The target is a PaaI family thioesterase from the Bacteroidota/Chlorobiota group.

Target sequence: MNKTVEFFKAQIGKEITQSPSPVGMWLRPVLLNVEEGSIKTEIMIRPEMTNPAGMLHGGMIALISDEIIGATIATLEMSDFYPSVNLYTDFLNGAKLGEKITVETIIIRKGKNIINTECKIYNSHQKLIAKSQSNNIKANSKK

Starting minibinder sequence: NNYVPSASLYWAQIMVMVLFLEENGSDTFTPEQEKEVKKIGDEYGFDDKALKRFYEYAKMIAKV

The two are predicted to dock like this:
């Protein structure tokens, strides 16, 4: 039984108010769906998240991608450490202040030493605004 | 030597705690487990405040 997925599923439809990460809590994501290796959330774009043109900041897209990818890897319930070695983001479209964006992750590949995860972000009109990928490499921590 | 660039690292610390609590069937670590948790935390730069937050979250996942 995957207790992490079960724990997240109990919070579907609710704003996440408890997180091990201060910035994760600050994002105020609403969990829409969770399975092992996949998470879907919704986030409201607030003034603090925008650039001077009132659009979602590119740095916020990277931050959101990193936070949700990390939680997605946690759903695998692995005791090994897989730190990130990169986060690659394509900025494809914009999202405006006050819009709700949808953030969807999926583990593309879980190999012996590498986990590859994709994160897609859509605006309130279901248009793809960003696509991120991350590689996480198994840490060698033996003494 | 330890590096914390992303969310996956703090989740790994949490998962170690979850697995220990599940193994024990309780909300406590053995003395050996507590030393291991602290040692890993020191390696990756997690102070006692962070480890406490992670522990409380791990209890919720493990349902203990």
């Amino acid at each position: 039984m995957n207790k992490t997925v079960e724990f997240f599923k109990a919070q579907i439809g609710k704003e996440i108010t408890q997180s091990p990460s201060p910035v994760g809590m600050w994002l105020r994501p609403v969990l829409l769906n969770v399975e092992e290796g996949s998470i879907k959330t919704e986030i409201m774009i607030r003034p603090e998240m925008t650039n001077p043109a009132g659009m979602l900041h590119g740095g916020m897209i990277a931050l959101i991608s990193d936070e949700i990818i990390g939680a997605t890897i946690a759903t695998l319930e692995m005791s090994d450490f897989y730190p990130s070695v990169n986060l690659y983001t394509d900025f494809l479209n914009g999202a405006k202040l006050g819009e709700k964006i949808t953030v969807e992750t999926i583990i593309i590949r879980k190999g012996k030493n590498i986990i590859n995860t994709e994160c897609k972000i859509y605006n309130s009109h279901q248009k793809l605004i960003a696509k991120s990928q991350s590689n996480n490499i198994k840490a060698n921590s033996k003494k | 030597n330890n590096y914390v660039p992303s969310a996956s690292l703090y989740w790994a610390q949490i998962m170690v705690m979850v697995l220990f609590l599940e193994e024990n069937g309780s909300d406590t670590f053995t003395p050996e487990q507590e030393k291991e948790v602290k040692k890993i935390g020191d390696e990756y730069g997690f102070d006692d405040k962070a480890l406490k937050r992670f522990y409380e979250y791990a209890k919720m996942i493990a349902k203990v």

Every structure and change in binding described here is computed, not measured.

The starting design, our first incumbent, has no reliably modelled position on the target. Is a mutant with A to D at position 7 predicted to bind worse? Yes, worse. It cannot be placed reliably either, so no contacts explain the result.

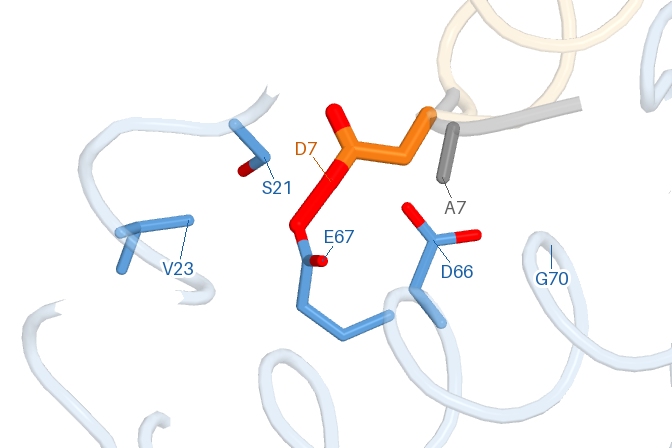
A to D at position 7, with the old side chain gray, the new one orange and target residues including D66 and E67 blue. Each close-up shows one of several predicted models, with close polar atoms joined by dashes; some don't hold up in repeat predictions, and the text doesn't count them.

Does E to D at position 22, in the first helix of this still unplaced binder, hurt predicted binding? No, it helps, and the mutant becomes the incumbent. D22 forms a salt bridge with target K3. Both side chains are acidic, so the shorter one may hold its charge in a better place.

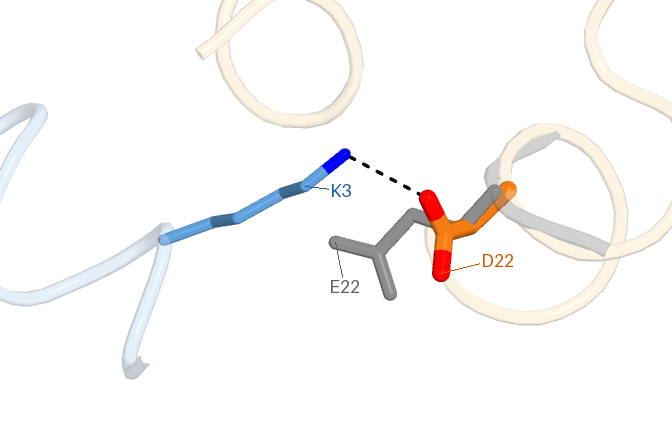
E to D at position 22, beside target K3.

Binder A12 rests on target F81, and binder L19 on target S79. Is predicted binding lost with A to G at position 12 and L to K at position 19? No, it is gained, and both swaps stay. G12 only grazes target S79 and F81, and K19 grazes S79. Crowding may be relieved, but neither swap can be credited alone.

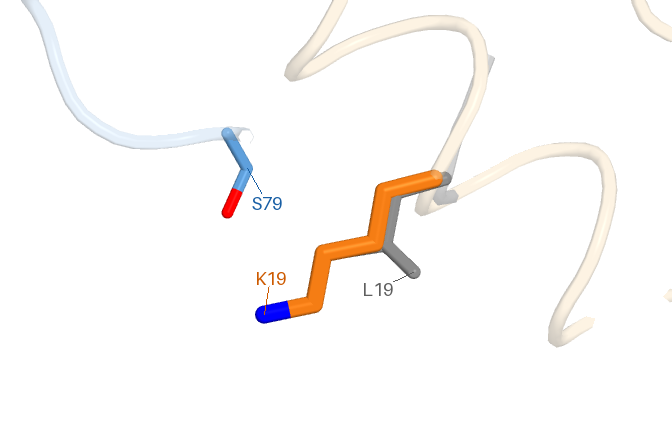
L to K at position 19, beside target S79.

In the third helix, M60 lies against target F7 and Q18. Does M to K at position 60 make the binder stick better? No, predicted binding worsens. Lysine still touches F7 and hydrogen-bonds to Q18, but its charge probably suits this partly nonpolar patch less well.

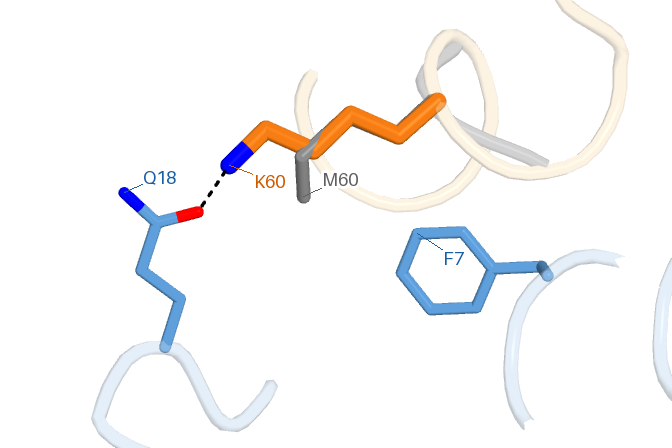
M to K at position 60, with target F7 and Q18.

Binder I14 touches target P20, and I40, in the second helix, touches target F81. What do I to V at position 14 and I to L at position 40 do to predicted binding? They improve it and are carried forward. Both keep their partners, while binder M15 gains target A74 and binder R53 gains target P22. The reshaped hydrophobic pair may let the helices settle more snugly.

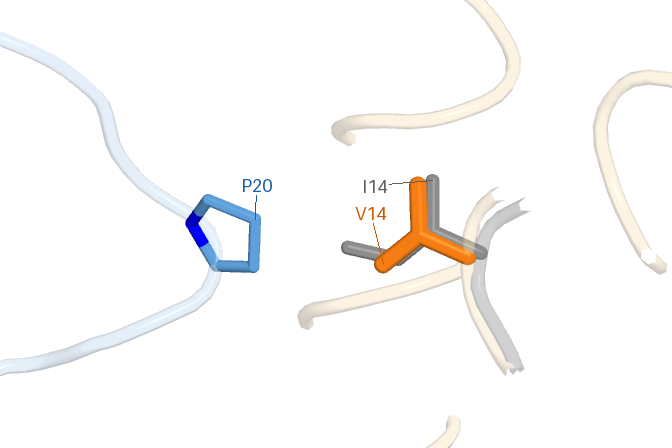
I to V at position 14, beside target P20.

The backbone of binder A62 hydrogen-bonds to target K3. Does A to G at position 62 give a weaker predicted binder than the incumbent? Yes, far weaker. The mutant has no dependable placement. Glycine could make the same bond, so its flexibility may be fraying the end of the third helix.

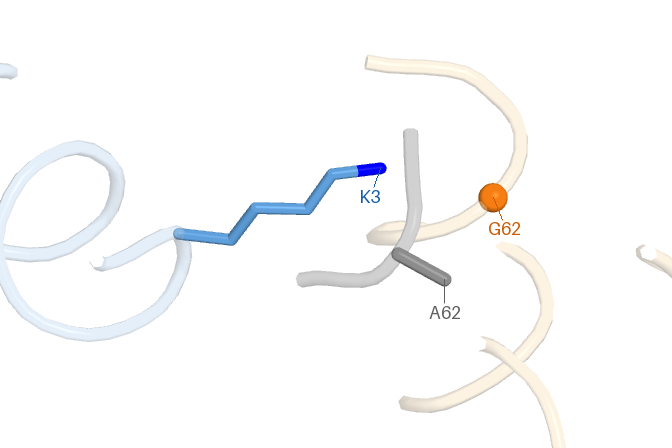
A to G at position 62, overlaid on the earlier pose near target K3.

Binder R53 lies on target P20 and P22 and hydrogen-bonds to the P20 backbone. The binder's terminal V64 touches target K3 and F7, its backbone bonding to K3. Do R to Y at position 53 and V to I at position 64 hurt predicted binding? Yes, badly. Y53 meets target P20 and M25 and bonds to the S19 backbone, I64 finds no lasting contact, and binder A62 loses its bond to K3. The tail seems to come loose, though either swap could be responsible.

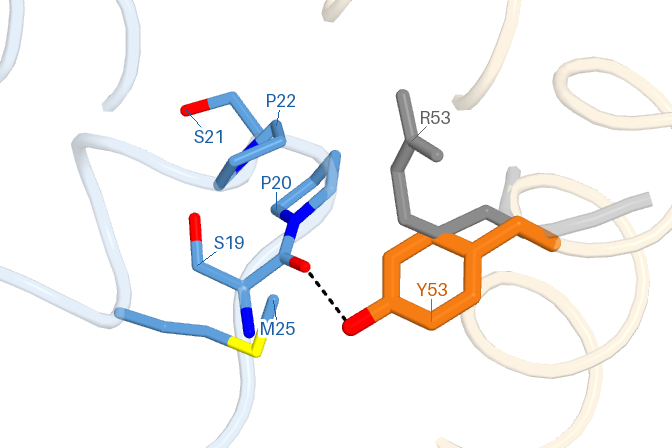
R to Y at position 53, with target S19, P20, P22 and M25.

Binder D22 is salt-bridged to target K3, and Y57 spans target F7, Q18, S19 and P20. Is predicted binding lost with D to N at position 22 and Y to S at position 57? No, it is roughly preserved, and the incumbent stays. N22 hydrogen-bonds to K3, while S57 bonds to Q18 and touches P20. These bonds may offset the lost charge and packing.

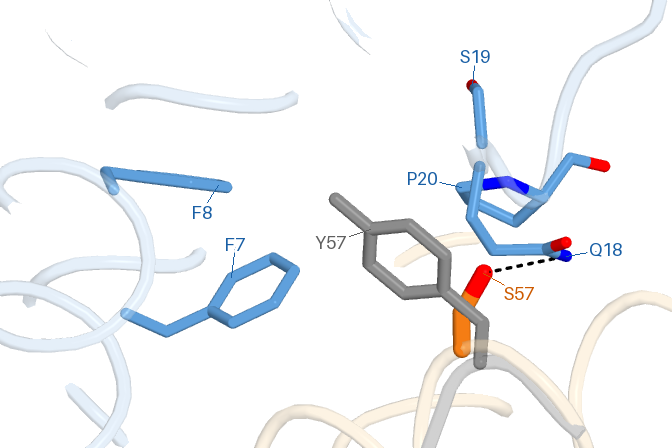
Y to S at position 57, with target F7, Q18, S19 and P20.

Binder G12 just brushes target D80 and F81, while Y57 covers the target patch around F7 and P20. Would G to I at position 12 with Y to A at position 57 tighten predicted binding? No, it becomes much worse, with no trustworthy pose. Since serine at 57 is tolerated in the previous mutant, bulk at 12 is a plausible cause, although alanine also lacks serine's hydroxyl.

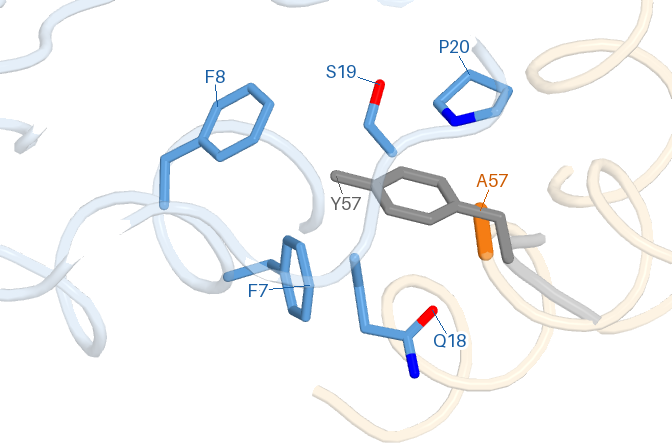
Y to A at position 57, with target F7, Q18, S19 and P20.

Binder V16 sits against target S79 and F81, and D22 pairs with target K3. How do V to Q at position 16 and D to Y at position 22 affect predicted binding? They impair it. Q16 keeps only F81, and Y22 touches K3 without a salt bridge. Binder Q13 and K19 lose target F81 and S79 respectively. Those losses apparently outweigh new hydrogen bonding from binder S8 to target S84.

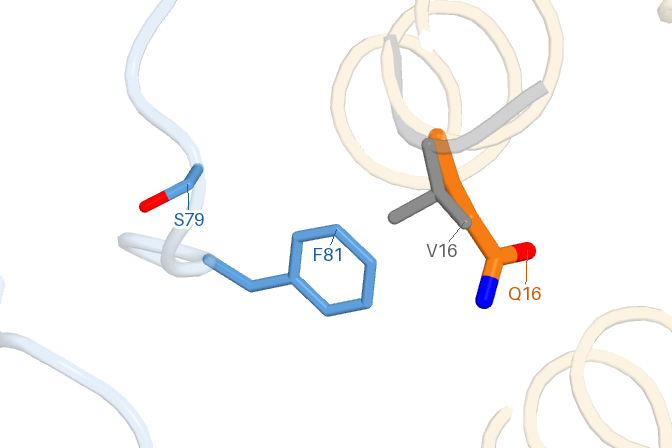
V to Q at position 16, with target S79 and F81.

Binder I61 nestles against target K3, T4 and F7, next to the backbone bond from binder A62 to K3. With I to N at position 61 and A to S at position 62, is the mutant expected to bind worse than the incumbent? Yes, much worse. It cannot be placed with confidence. Both new residues are polar and less inclined to form helix, which probably undermines this anchor.

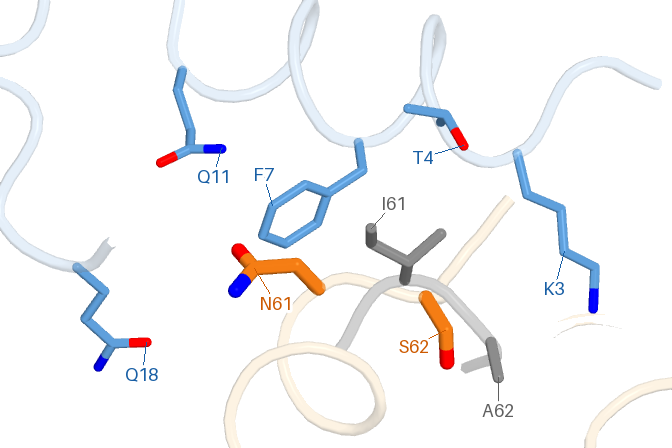
I to N at position 61 and A to S at position 62, overlaid on the earlier pose near target K3, T4 and F7.

Binder Y57 and M60 share target F7 and Q18, with Y57 also reaching S19 and P20. Do Y to F at position 57 and M to Q at position 60 hurt? No, predicted binding is essentially unchanged, and neither is kept. F57 retains the same partners, suggesting the hydroxyl is dispensable. Q60 touches F7 and hydrogen-bonds to Q18 just as lysine does, hinting that lysine's drawback is its charge.

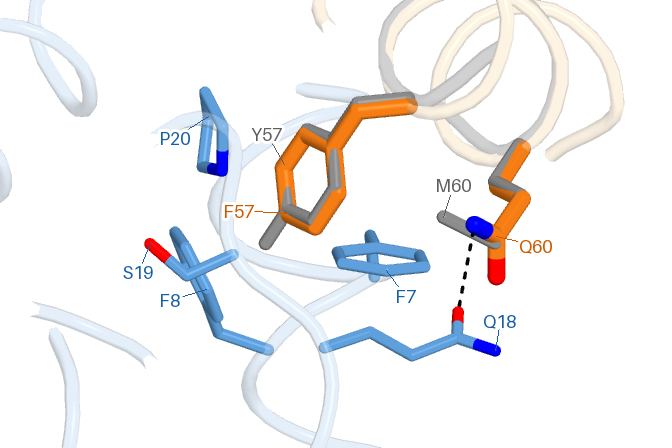
Y to F at position 57 and M to Q at position 60, with target F7, Q18 and P20.

Binder Y57 covers that same patch, and V64 holds target K3 and F7. Is predicted binding lost with Y to L at position 57 and V to W at position 64? Yes, it falls steeply. L57 gives up only target S19, but W64 leaves K3 for target E6, F7 and A10, bonding to the E6 backbone. Binder I61 also loses K3, and binder Y10 loses its packing against target E67. The large ring may displace the tail, though it is not tested alone.

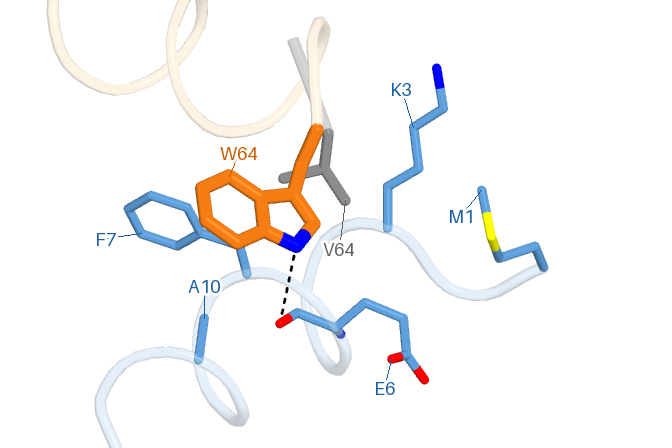
V to W at position 64, with target K3, E6, F7 and A10.

Binder R53 lies across target P20 and P22, hydrogen-bonding to the P20 backbone. Does R to K at position 53 strengthen predicted binding? No, it weakens it. Lysine keeps the charge but makes no persistent contact, so arginine's reach and flat, hydrogen-bonding tip probably matter.

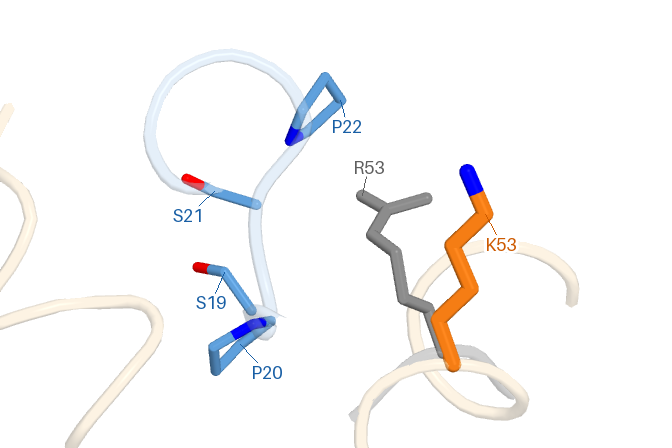
R to K at position 53, with target P20 and P22.

Binder Q13 and L40 both touch target F81. What follows from Q to L at position 13 and L to M at position 40? Predicted binding improves, and this mutant takes over. Both still meet F81, plausibly giving its ring a more hydrophobic surround. Binder V4 and S6 gain packing on target P83 and S84 respectively, while binder K19 loses target S79.

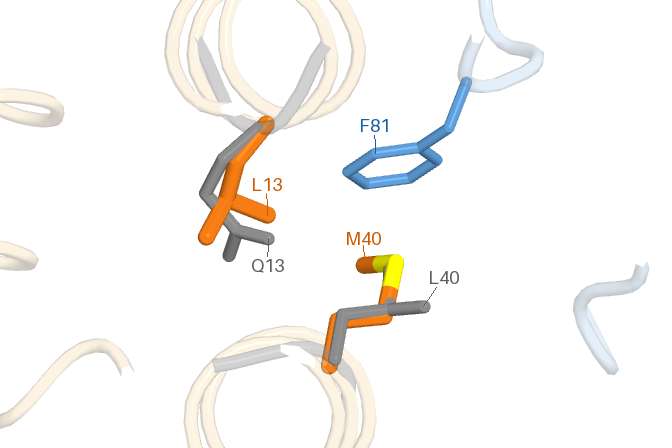
Q to L at position 13 and L to M at position 40, with target F81.

Binder G12 scarcely reaches target F81, and M15 rests on target A74 and E77. Do G to L at position 12 and M to I at position 15 leave predicted binding worse than the incumbent's? Yes, worse. L12 presses on F81, I15 adds target T4, and binder K19 gains E77. Binder S8 trades a bond to the target's Y82 backbone for one to S84, where binder S6 loses its packing. Added bulk may shift the helix, so new contacts need not mean a better fit.

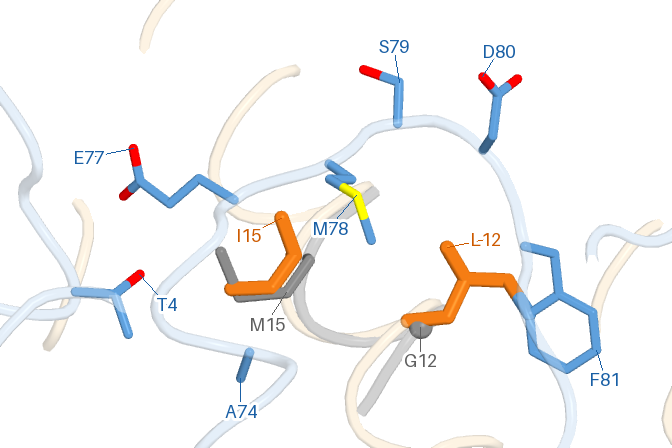
G to L at position 12 and M to I at position 15, with target T4, A74, E77 and F81.

Binder W11 sits among target F8, P20, G70, A71 and A74, and M60 against target F7 and Q18. Do W to Y at position 11 and M to K at position 60 hurt predicted binding? Yes, severely. Y11 no longer reaches F8, and binder V64 loses its packing on target K3 and F7, despite new hydrogen bonds from binder S8, Y10 and K60. Lysine alone costs less in an earlier design, so the smaller ring probably adds to the damage.

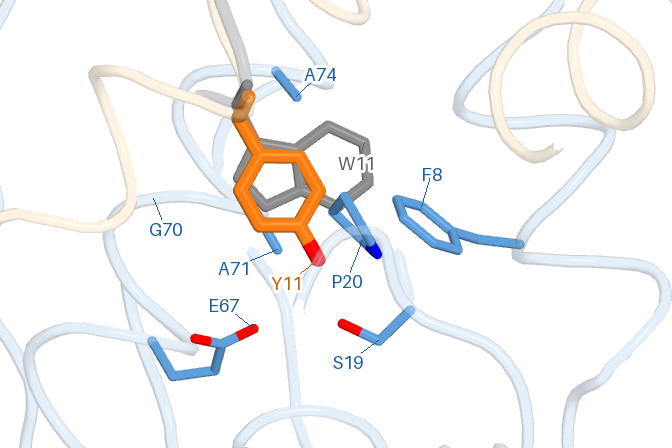
W to Y at position 11, with target F8, P20, G70, A71 and A74.

The best design carries G12, L13, V14, K19, D22 and M40. It has a confidently modelled interface and is predicted to bind far better than the start.

Final sequence: NNYVPSASLYWGLVMVMVKFLDENGSDTFTPEQEKEVKKMGDEYGFDDKALKRFYEYAKMIAKV

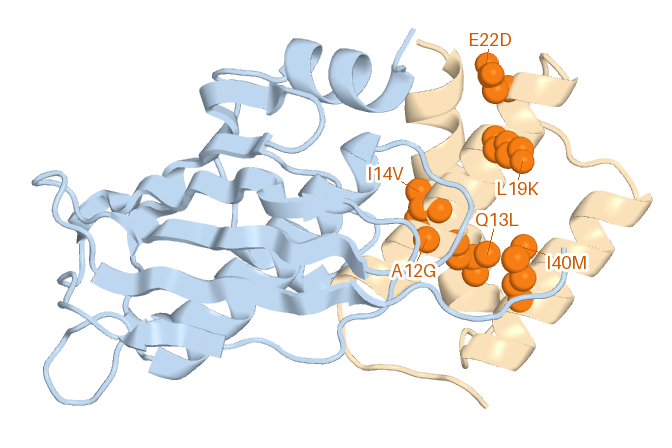
The final complex, with the target pale blue, the binder pale orange and side chains that differ from the start as orange spheres.

The predictions favor a binder that covers the target's nonpolar patches without crowding them. Binder L9, L13, V16, M40 and Y44 surround target F81, with tiny G12 nearby. The large W11 reaches from target F8 to A74, while binder Y10, V14, R53, F54 and Y57 gather around target P20. Arginine is preferred to lysine at 53, whereas 57 tolerates phenylalanine or serine in the pairings tried. Binder S6 and S8 supply hydrogen bonds around target S84.

Near target K3 and F7, the predictions favor a short acidic or polar residue at binder position 22, an uncharged one at 60, and a compact hydrophobic end made of I61, A62 and V64. They argue against aspartate at 7, lysine at 60 and glycine at 62. With less certainty, because the swaps come in pairs, they also disfavor a smaller ring at 11, bulk at 12 or 64, and polar residues at 16 or 61.